Reading a minibinder's interface with a DUF488 protein

The binder covers a patch of loops and helix, with a little strand, on a DUF488 domain-containing protein from Auritidibacter ignavus. The patch is rich in arginine and lysine, mixed with small polar and nonpolar side chains.

Target sequence: MLHSDHGVVGLGYQGLSLDEYVSRVVDAGADIVVDVRLNAISRKPGFSKTRLSAALGHAGVQYEHFRMLGNPKDNRQGFWNPDSFEGVQSRRHFANLLRQDEPWQAVRLIADLARERKVVLLCFEACEEHCHRSIILKSVQELLEGASVISC

Starting minibinder, 72 residues: QPYPSPRAAAEALVRRALAEKRPRNIDELIDAVLDFLEEDPERYGAEEYRDEIEVALEEILEEEREAFEAAQ

Co-folded model of the target and the binder:
Amino acid sequence: MLHSDHGVVGLGYQGLSLDEYVSRVVDAGADIVVDVRLNAISRKPGFSKTRLSAALGHAGVQYEHFRMLGNPKDNRQGFWNPDSFEGVQSRRHFANLLRQDEPWQAVRLIADLARERKVVLLCFEACEEHCHRSIILKSVQELLEGASVISC
Amino acid sequence: QPYPSPRAAAEALVRRALAEKRPRNIDELIDAVLDFLEEDPERYGAEEYRDEIEVALEEILEEEREAFEAAQ
């Protein structure tokens, strides 16, 4: 299906104005944006929680901040070099953090939302492979394919 | 001691960042504020009031952005 009225995708705001980001979210058919940043404060004007949430709301898109899915500051540098040893270690570390109780409950909730709604994961990086959202997306999509997991 | 409100905690974070890091621009101020908040969230009450602190920070940091731009 070229487009669907449910599921999960990622969209980073690097290089986009607030209006451009909201337009892309609407064009994706999103029902909800889930902000996976550790902090919902941004150097980029318009992307701190209050203005971002208001702009999305005016476009009919719900906003939630799941900070438990954030990447610790000291684990971000390796994501910029995905093929390096540091990059592999940073991804492994985030994957381990994601399996803790609270983050994993958030992953399950996103999967549940995505069964019936279009969910967009928000963080900064334009390139998904340079962002921890890629790991969250992978985990959510594995749960959405959950028939293989349930079958044991 | 805990701050009397989330707004007071946000003001304290910004004052501390200005005093201790002497940021040259808004980006450095925002970085310092977030570093202090994540260094010791309990000091500022972020375990209970993070959303309210972040809303207050957003307002204060916009005022500071204007001040930095005016001094440019």

The binder meets this surface with its second and third helices. All structures and binding effects here come from computation rather than measurement. Mutations are always in the binder, and each variant is built on and compared with the baseline, the best design up to that point.

Alanine 67, in helix 3, has no lasting contact with the target. Does mutating alanine 67 to leucine reduce binding?

Prediction: Yes, it reduces it, and the mutation is dropped. The variant cannot be placed reliably on the target, a result the contacts do not explain.

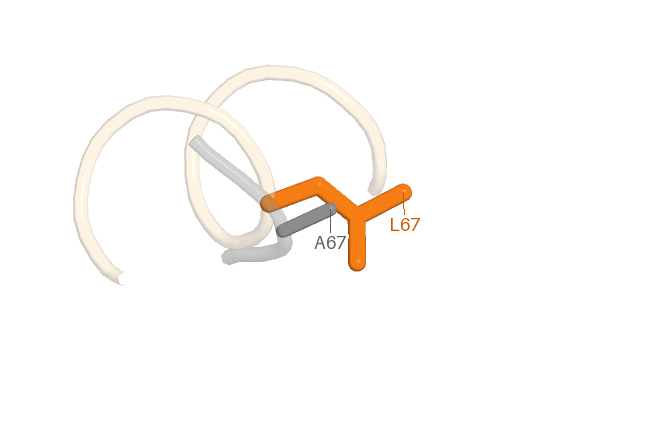
Alanine 67 to leucine, with no target residue near enough to draw; close-ups show old side chains in gray, new ones in orange and target residues in blue. Throughout, dashed lines are the polar contacts of just the one model drawn; the text goes by what most predictions agree on, which may be fewer bonds.

Neither Glu28 in helix 2 nor Asp40 in a binder loop touches the target steadily. How would you characterise the effect of glutamate 28 to leucine with aspartate 40 to glutamate?

Prediction: Neutral, with binding about unaltered. Neither new side chain engages the target, and the baseline stays.

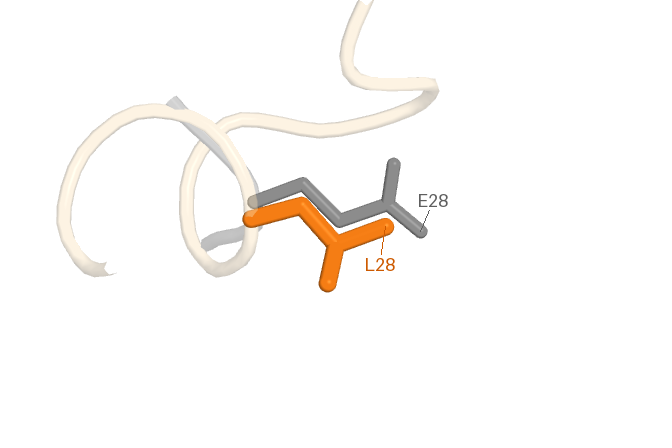
Glutamate 28 to leucine, with no target residue in range.

Asp27, in helix 2, rests against the target's Arg43. Glu58, in helix 3, lies against target Ser48 and Thr50, hydrogen bonding to Thr50 and to the backbone of Thr50 and Arg51. Does aspartate 27 to leucine with glutamate 58 to tyrosine improve binding?

Prediction: No, binding declines sharply, and the pair is discarded. No dependable binding arrangement emerges. A bulky tyrosine probably cannot reproduce the glutamate's hydrogen bonds, though either mutation could be responsible.

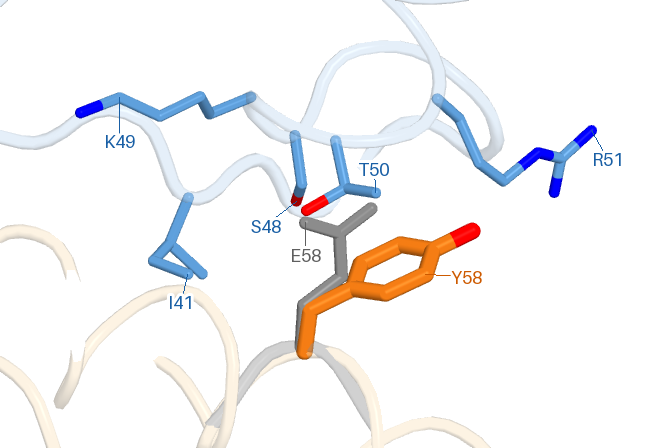
Glutamate 58 to tyrosine, overlaid on the baseline's pose, with target Ile41, Ser48, Lys49, Thr50 and Arg51.

Asp51, in helix 3, forms a salt bridge with the target's Lys49. Before aspartate 51 to glutamate goes on an order sheet, does it hurt binding?

Prediction: No, it is essentially neutral, so Asp51 stays. Glutamate makes the same salt bridge, suggesting that this charge pair tolerates an extra methylene.

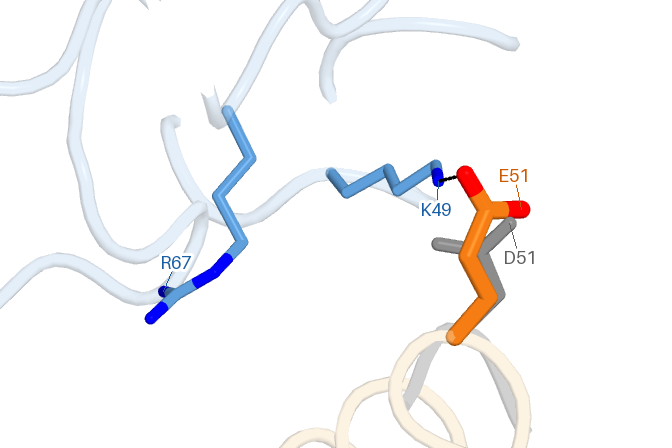
Aspartate 51 to glutamate, with target Lys49 and Arg67.

The binder's Arg50, in helix 3, lies against the target's Arg67, putting like charges close together, while Glu28 has no regular partner. Would glutamate 28 to leucine with arginine 50 to valine tighten or loosen the grip?

Prediction: Tighten it, and both mutations enter the baseline. Val50 still touches Arg67, and Leu28 stays out of the interface. Binder Glu38 gains a salt bridge to target Arg76, while binder Glu54 now lies against target Asn39 and hydrogen bonds to the Ala40 backbone. Relief of charge repulsion is the likeliest reason, although the valine is never tested alone.

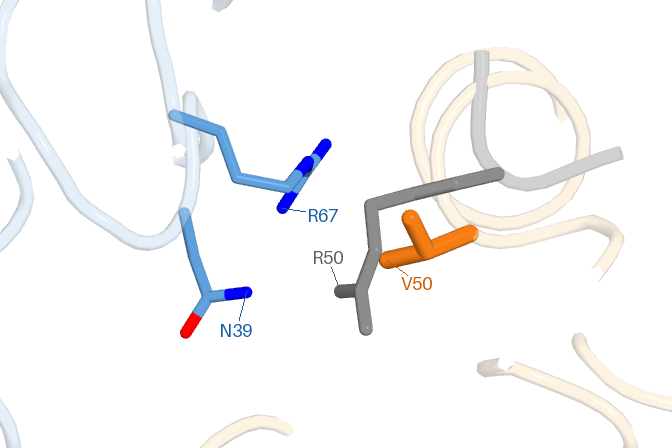
Arginine 50 to valine, with target Asn39 and Arg67.

In this baseline, Glu54 of helix 3 nestles against the target's Asn39 and Ile41, hydrogen bonds to Asn39 and the Ala40 backbone, and forms a salt bridge with Arg67. Is the glutamate 54 to arginine variant worse at binding?

Prediction: Yes, far worse, and it is rejected. The model finds no convincing placement. Arginine probably brings repulsion back beside Arg67, and it cannot accept hydrogen bonds as a carboxylate does.

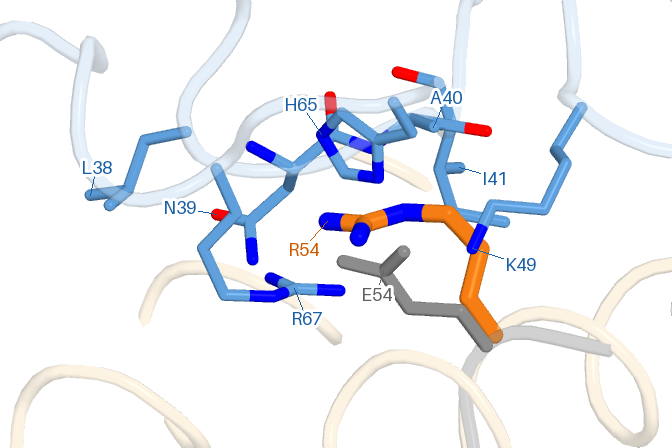
Glutamate 54 to arginine, overlaid on the baseline's pose, with target Asn39, Ala40, Ile41 and Arg67.

Glutamine has much the same shape as Glu54, with its hydrogen bonds and its bridge to target Arg67, but carries no charge. Does glutamate 54 to glutamine reduce binding?

Prediction: Yes, it reduces it, so glutamate stays. Gln54 keeps the hydrogen bonds to target Asn39 and Ala40 but loses Ile41 and the salt bridge. The bridge that binder Asp51 makes to Arg67 in the baseline also disappears. The negative charge seems to matter beyond hydrogen bonding alone.

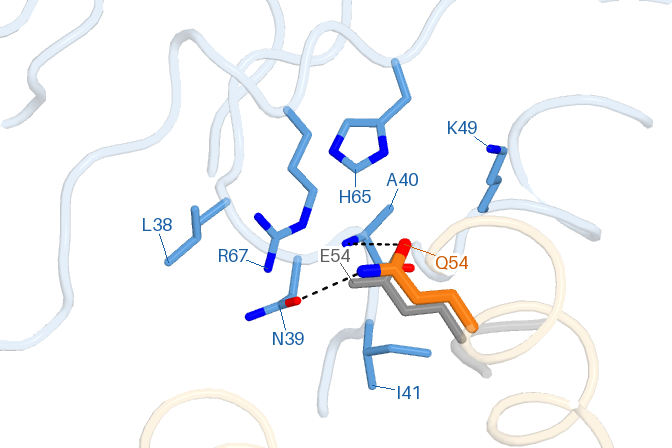
Glutamate 54 to glutamine, with target Asn39, Ala40, Ile41 and Arg67.

Asp27 now forms a salt bridge with the target's Arg43, and Glu54 links target Asn39, Ala40, Ile41 and Arg67. What is the effect of aspartate 27 to glutamate with glutamate 54 to serine?

Prediction: Unfavourable, as binding suffers, and neither is kept. Glu27 touches Arg43 without the salt bridge, and Ser54 retains only Ile41. Binder Ile30 picks up target Ser42, but Asp51 loses its bridge to Arg67, and binder Arg65 loses its hydrogen bond to the Arg43 backbone. Serine is probably too short, and lacks the charge, to replace glutamate, though both mutations may contribute.

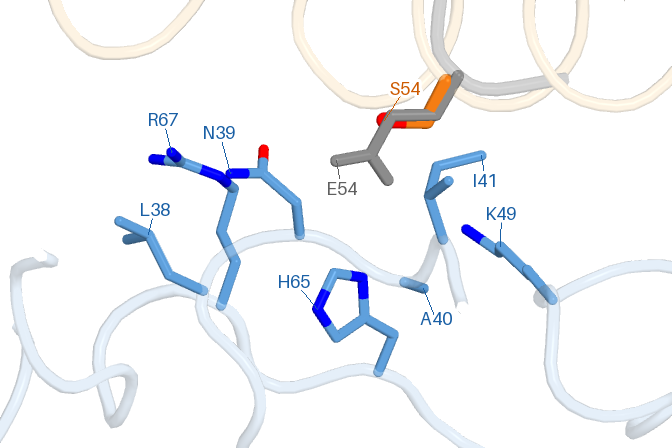
Glutamate 54 to serine, with target Asn39, Ala40, Ile41 and Arg67.

Leu34, in helix 2, sits against the target's Asn39 and Ile41. Compared with the baseline, does leucine 34 to phenylalanine improve binding?

Prediction: No, binding declines steeply, and leucine remains. The variant has no well-defined position on the target. The rigid, larger ring may not fit where leucine meets this loop.

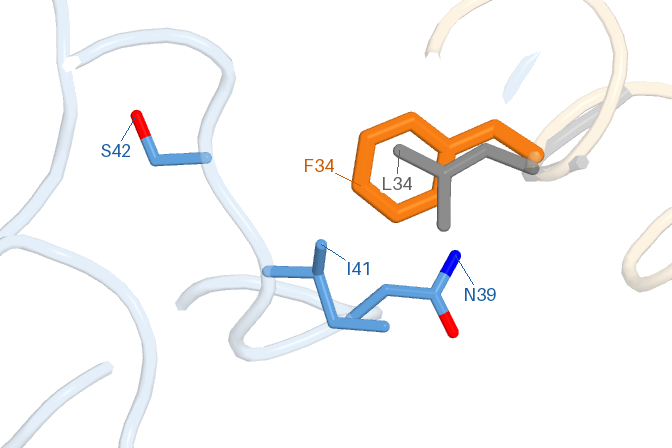
Leucine 34 to phenylalanine, with target Asn39, Ile41 and Ser42.

Asp27 both touches the target's Arg43 and pairs with its charge. Would aspartate 27 to tryptophan hurt binding?

Prediction: Yes, binding suffers, and the baseline stands. Trp27 still lies against Arg43, but the salt bridge is gone. Aromatic rings can pair well with arginine, yet here the ring apparently cannot make up for the short acid.

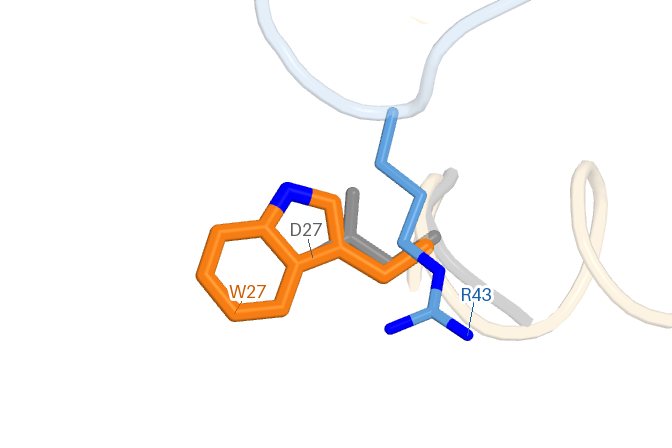
Aspartate 27 to tryptophan, with target Arg43.

Glu58 lies against target Ser48 and Thr50, and in this baseline hydrogen bonds to Thr50 and to the backbone of Lys49, Thr50 and Arg51. Would glutamate 58 to leucine tighten or loosen the grip?

Prediction: Loosen it greatly, so it is set aside. No credible complex results. Backbone NH groups at the start of a helix make a natural seat for a carboxylate, and leucine would likely cover them without satisfying them.

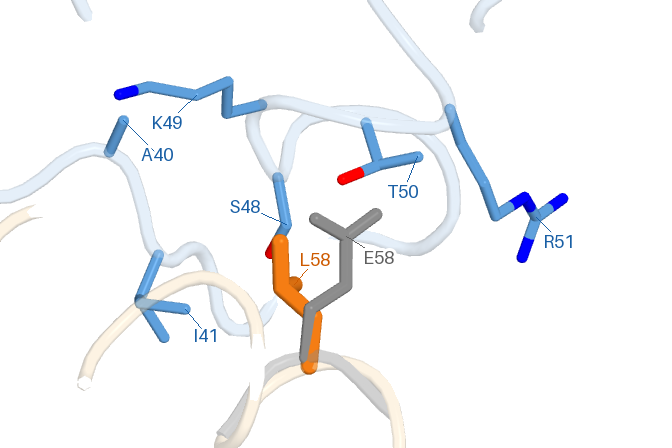
Glutamate 58 to leucine, overlaid on the baseline's pose, with target Ser48, Lys49, Thr50 and Arg51.

In helix 2, Leu34 touches target Asn39 and Ile41, and Glu38 forms a salt bridge with target Arg76. Is a variant with leucine 34 to phenylalanine and glutamate 38 to lysine worse at binding?

Prediction: Yes, much worse, and both are dropped. Its placement is uncertain. Lysine might be repelled by Arg76, but phenylalanine alone already causes a large decline, so little can be learned about position 38.

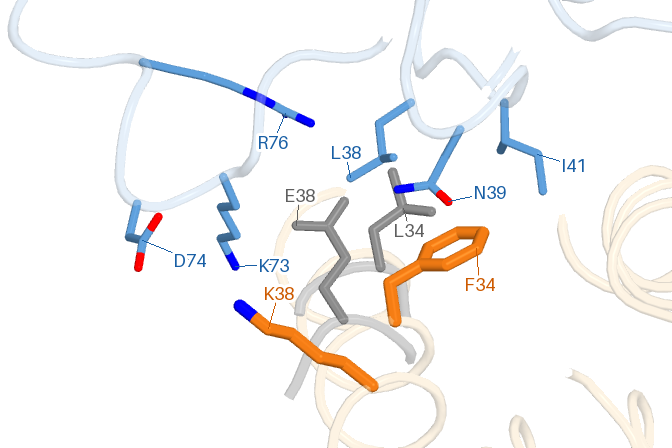
Glutamate 38 to lysine and leucine 34 to phenylalanine, with target Asn39, Ile41, Lys73 and Arg76.

Val55, in helix 3, only grazes the target's Thr50. Does valine 55 to aspartate reduce binding?

Prediction: Yes, it reduces it, and valine is retained. Asp55 brushes target Lys49 and Thr50 without forming a salt bridge. It may add an unpartnered charge to an already acidic helix for no return.

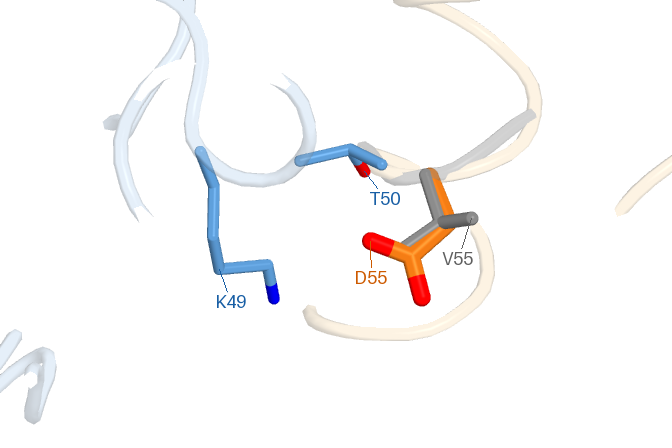
Valine 55 to aspartate, with target Lys49 and Thr50.

Glu58 hydrogen bonds to the target's Thr50 and the backbone from Lys49 to Arg51. How would you characterise the effect of glutamate 58 to histidine?

Prediction: Strongly unfavourable, and the baseline is unchanged. The model cannot settle on a bound arrangement. Histidine is polar, but like tyrosine and leucine it lacks the carboxylate that this site appears to need.

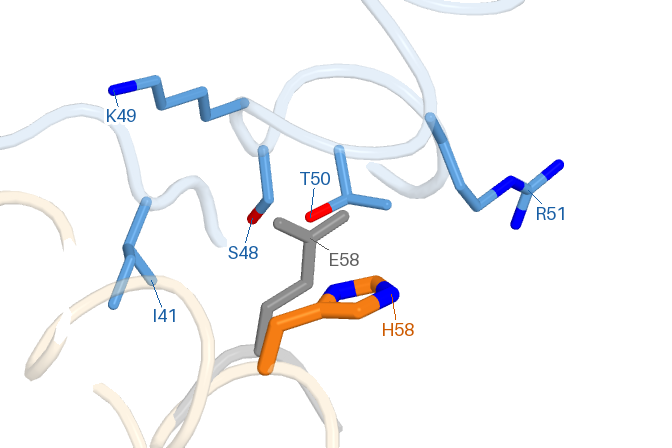
Glutamate 58 to histidine, with target Ser48, Lys49, Thr50 and Arg51.

Glu38, near the end of helix 2, has a salt bridge to the target's Arg76. Does glutamate 38 to asparagine improve binding over the baseline?

Prediction: Yes, binding improves greatly, and this variant becomes the baseline. Asn38 gives up the salt bridge and hydrogen bonds to target Asn39. A short, neutral amide may suit that loop better than a long acid reaching for an exposed arginine. The starting Glu38 also bonds to Asn39, so that contact alone may not explain the size of the gain.

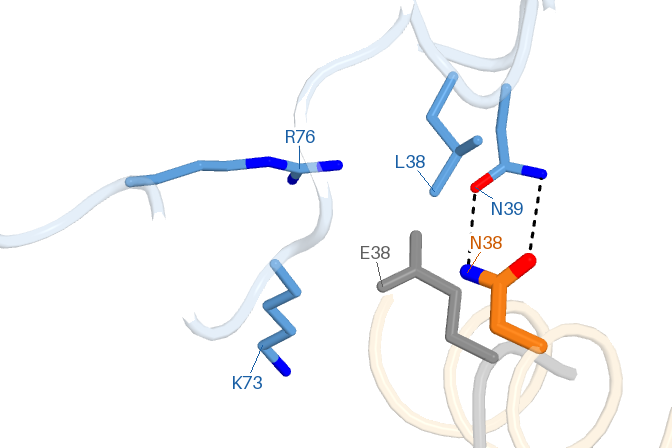
Glutamate 38 to asparagine, with target Leu38, Asn39, Lys73 and Arg76.

Asp35, in helix 2, forms a salt bridge with target Lys73. Arg65, in helix 3, rests on target Pro45 and hydrogen bonds to the Arg43 backbone. Before ordering aspartate 35 to leucine with arginine 65 to glutamate, should we expect it to hurt binding?

Prediction: Yes, binding suffers badly, and the pair is rejected. No trustworthy pose remains. Leucine cannot form a salt bridge, and glutamate cannot donate a hydrogen bond to a backbone carbonyl. Either loss, or both, could be the cause.

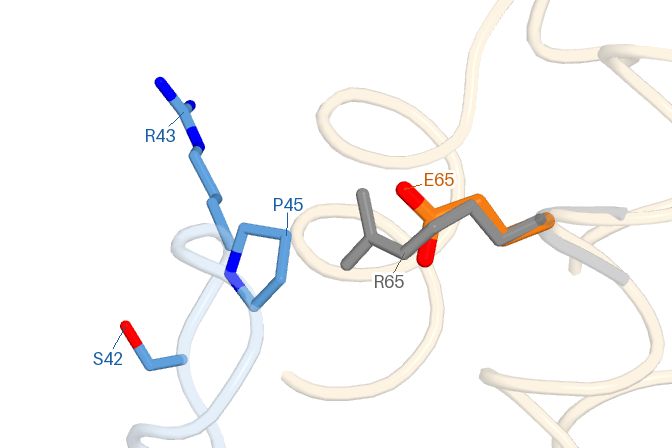
Arginine 65 to glutamate, overlaid on the baseline's pose, with target Ser42, Arg43 and Pro45.

Asp40, in a binder loop, makes no persistent contact with the target. Would aspartate 40 to glutamate tighten or loosen the grip?

Prediction: Tighten it, and the mutation is kept. Glu40 has no steady partner either, so the contacts do not explain the gain. The same mutation is neutral when paired with Leu28 in the starting design, so its value may depend on context.

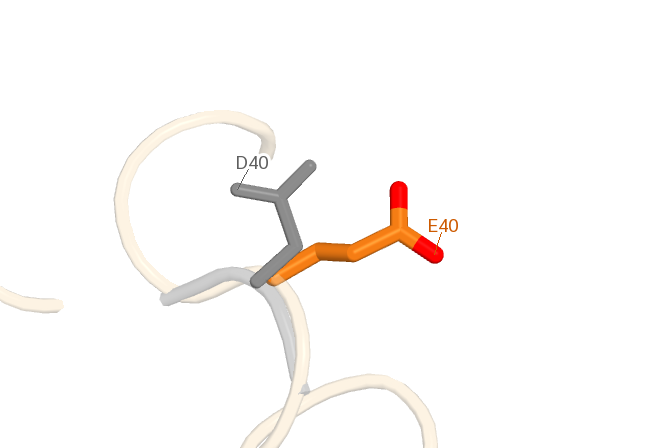
Aspartate 40 to glutamate, with no target residue in range.

This last variant is the best overall, carrying Leu28, Asn38, Glu40 and Val50. It is predicted to bind far better than the starting design, with a confidently modelled interface.

Final sequence: QPYPSPRAAAEALVRRALAEKRPRNIDLLIDAVLDFLNEEPERYGAEEYVDEIEVALEEILEEEREAFEAAQ

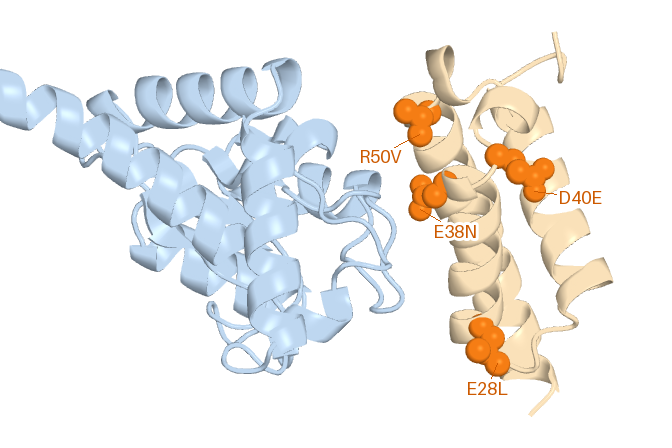
The whole final complex, with the target in pale blue, the binder in pale orange and side chains that differ from the start as orange spheres.

For this target, the predictions favour precisely placed acids. In helix 3, Glu58 meets the target backbone from Lys49 to Arg51, and Glu54 joins the Asn39 loop to Arg67, which binder Asp51 also pairs with. In helix 2, Asp27, Asp31 and Asp35 face target Arg43 and Lys73. They also favour leucine at binder position 34 against Ile41, a short neutral amide at 38 beside Asn39, and an uncharged valine at 50 beside Arg67. Arg65 supplies a backbone hydrogen bond, though its contribution is not isolated.

The predictions argue against positive charge near target Arg67, aromatic rings at binder positions 27 and 34, and replacing the glutamates at 54 and 58. Nor do they favour acids everywhere: despite the basic surface, the modelled binding is better with valine at 55 and asparagine at 38.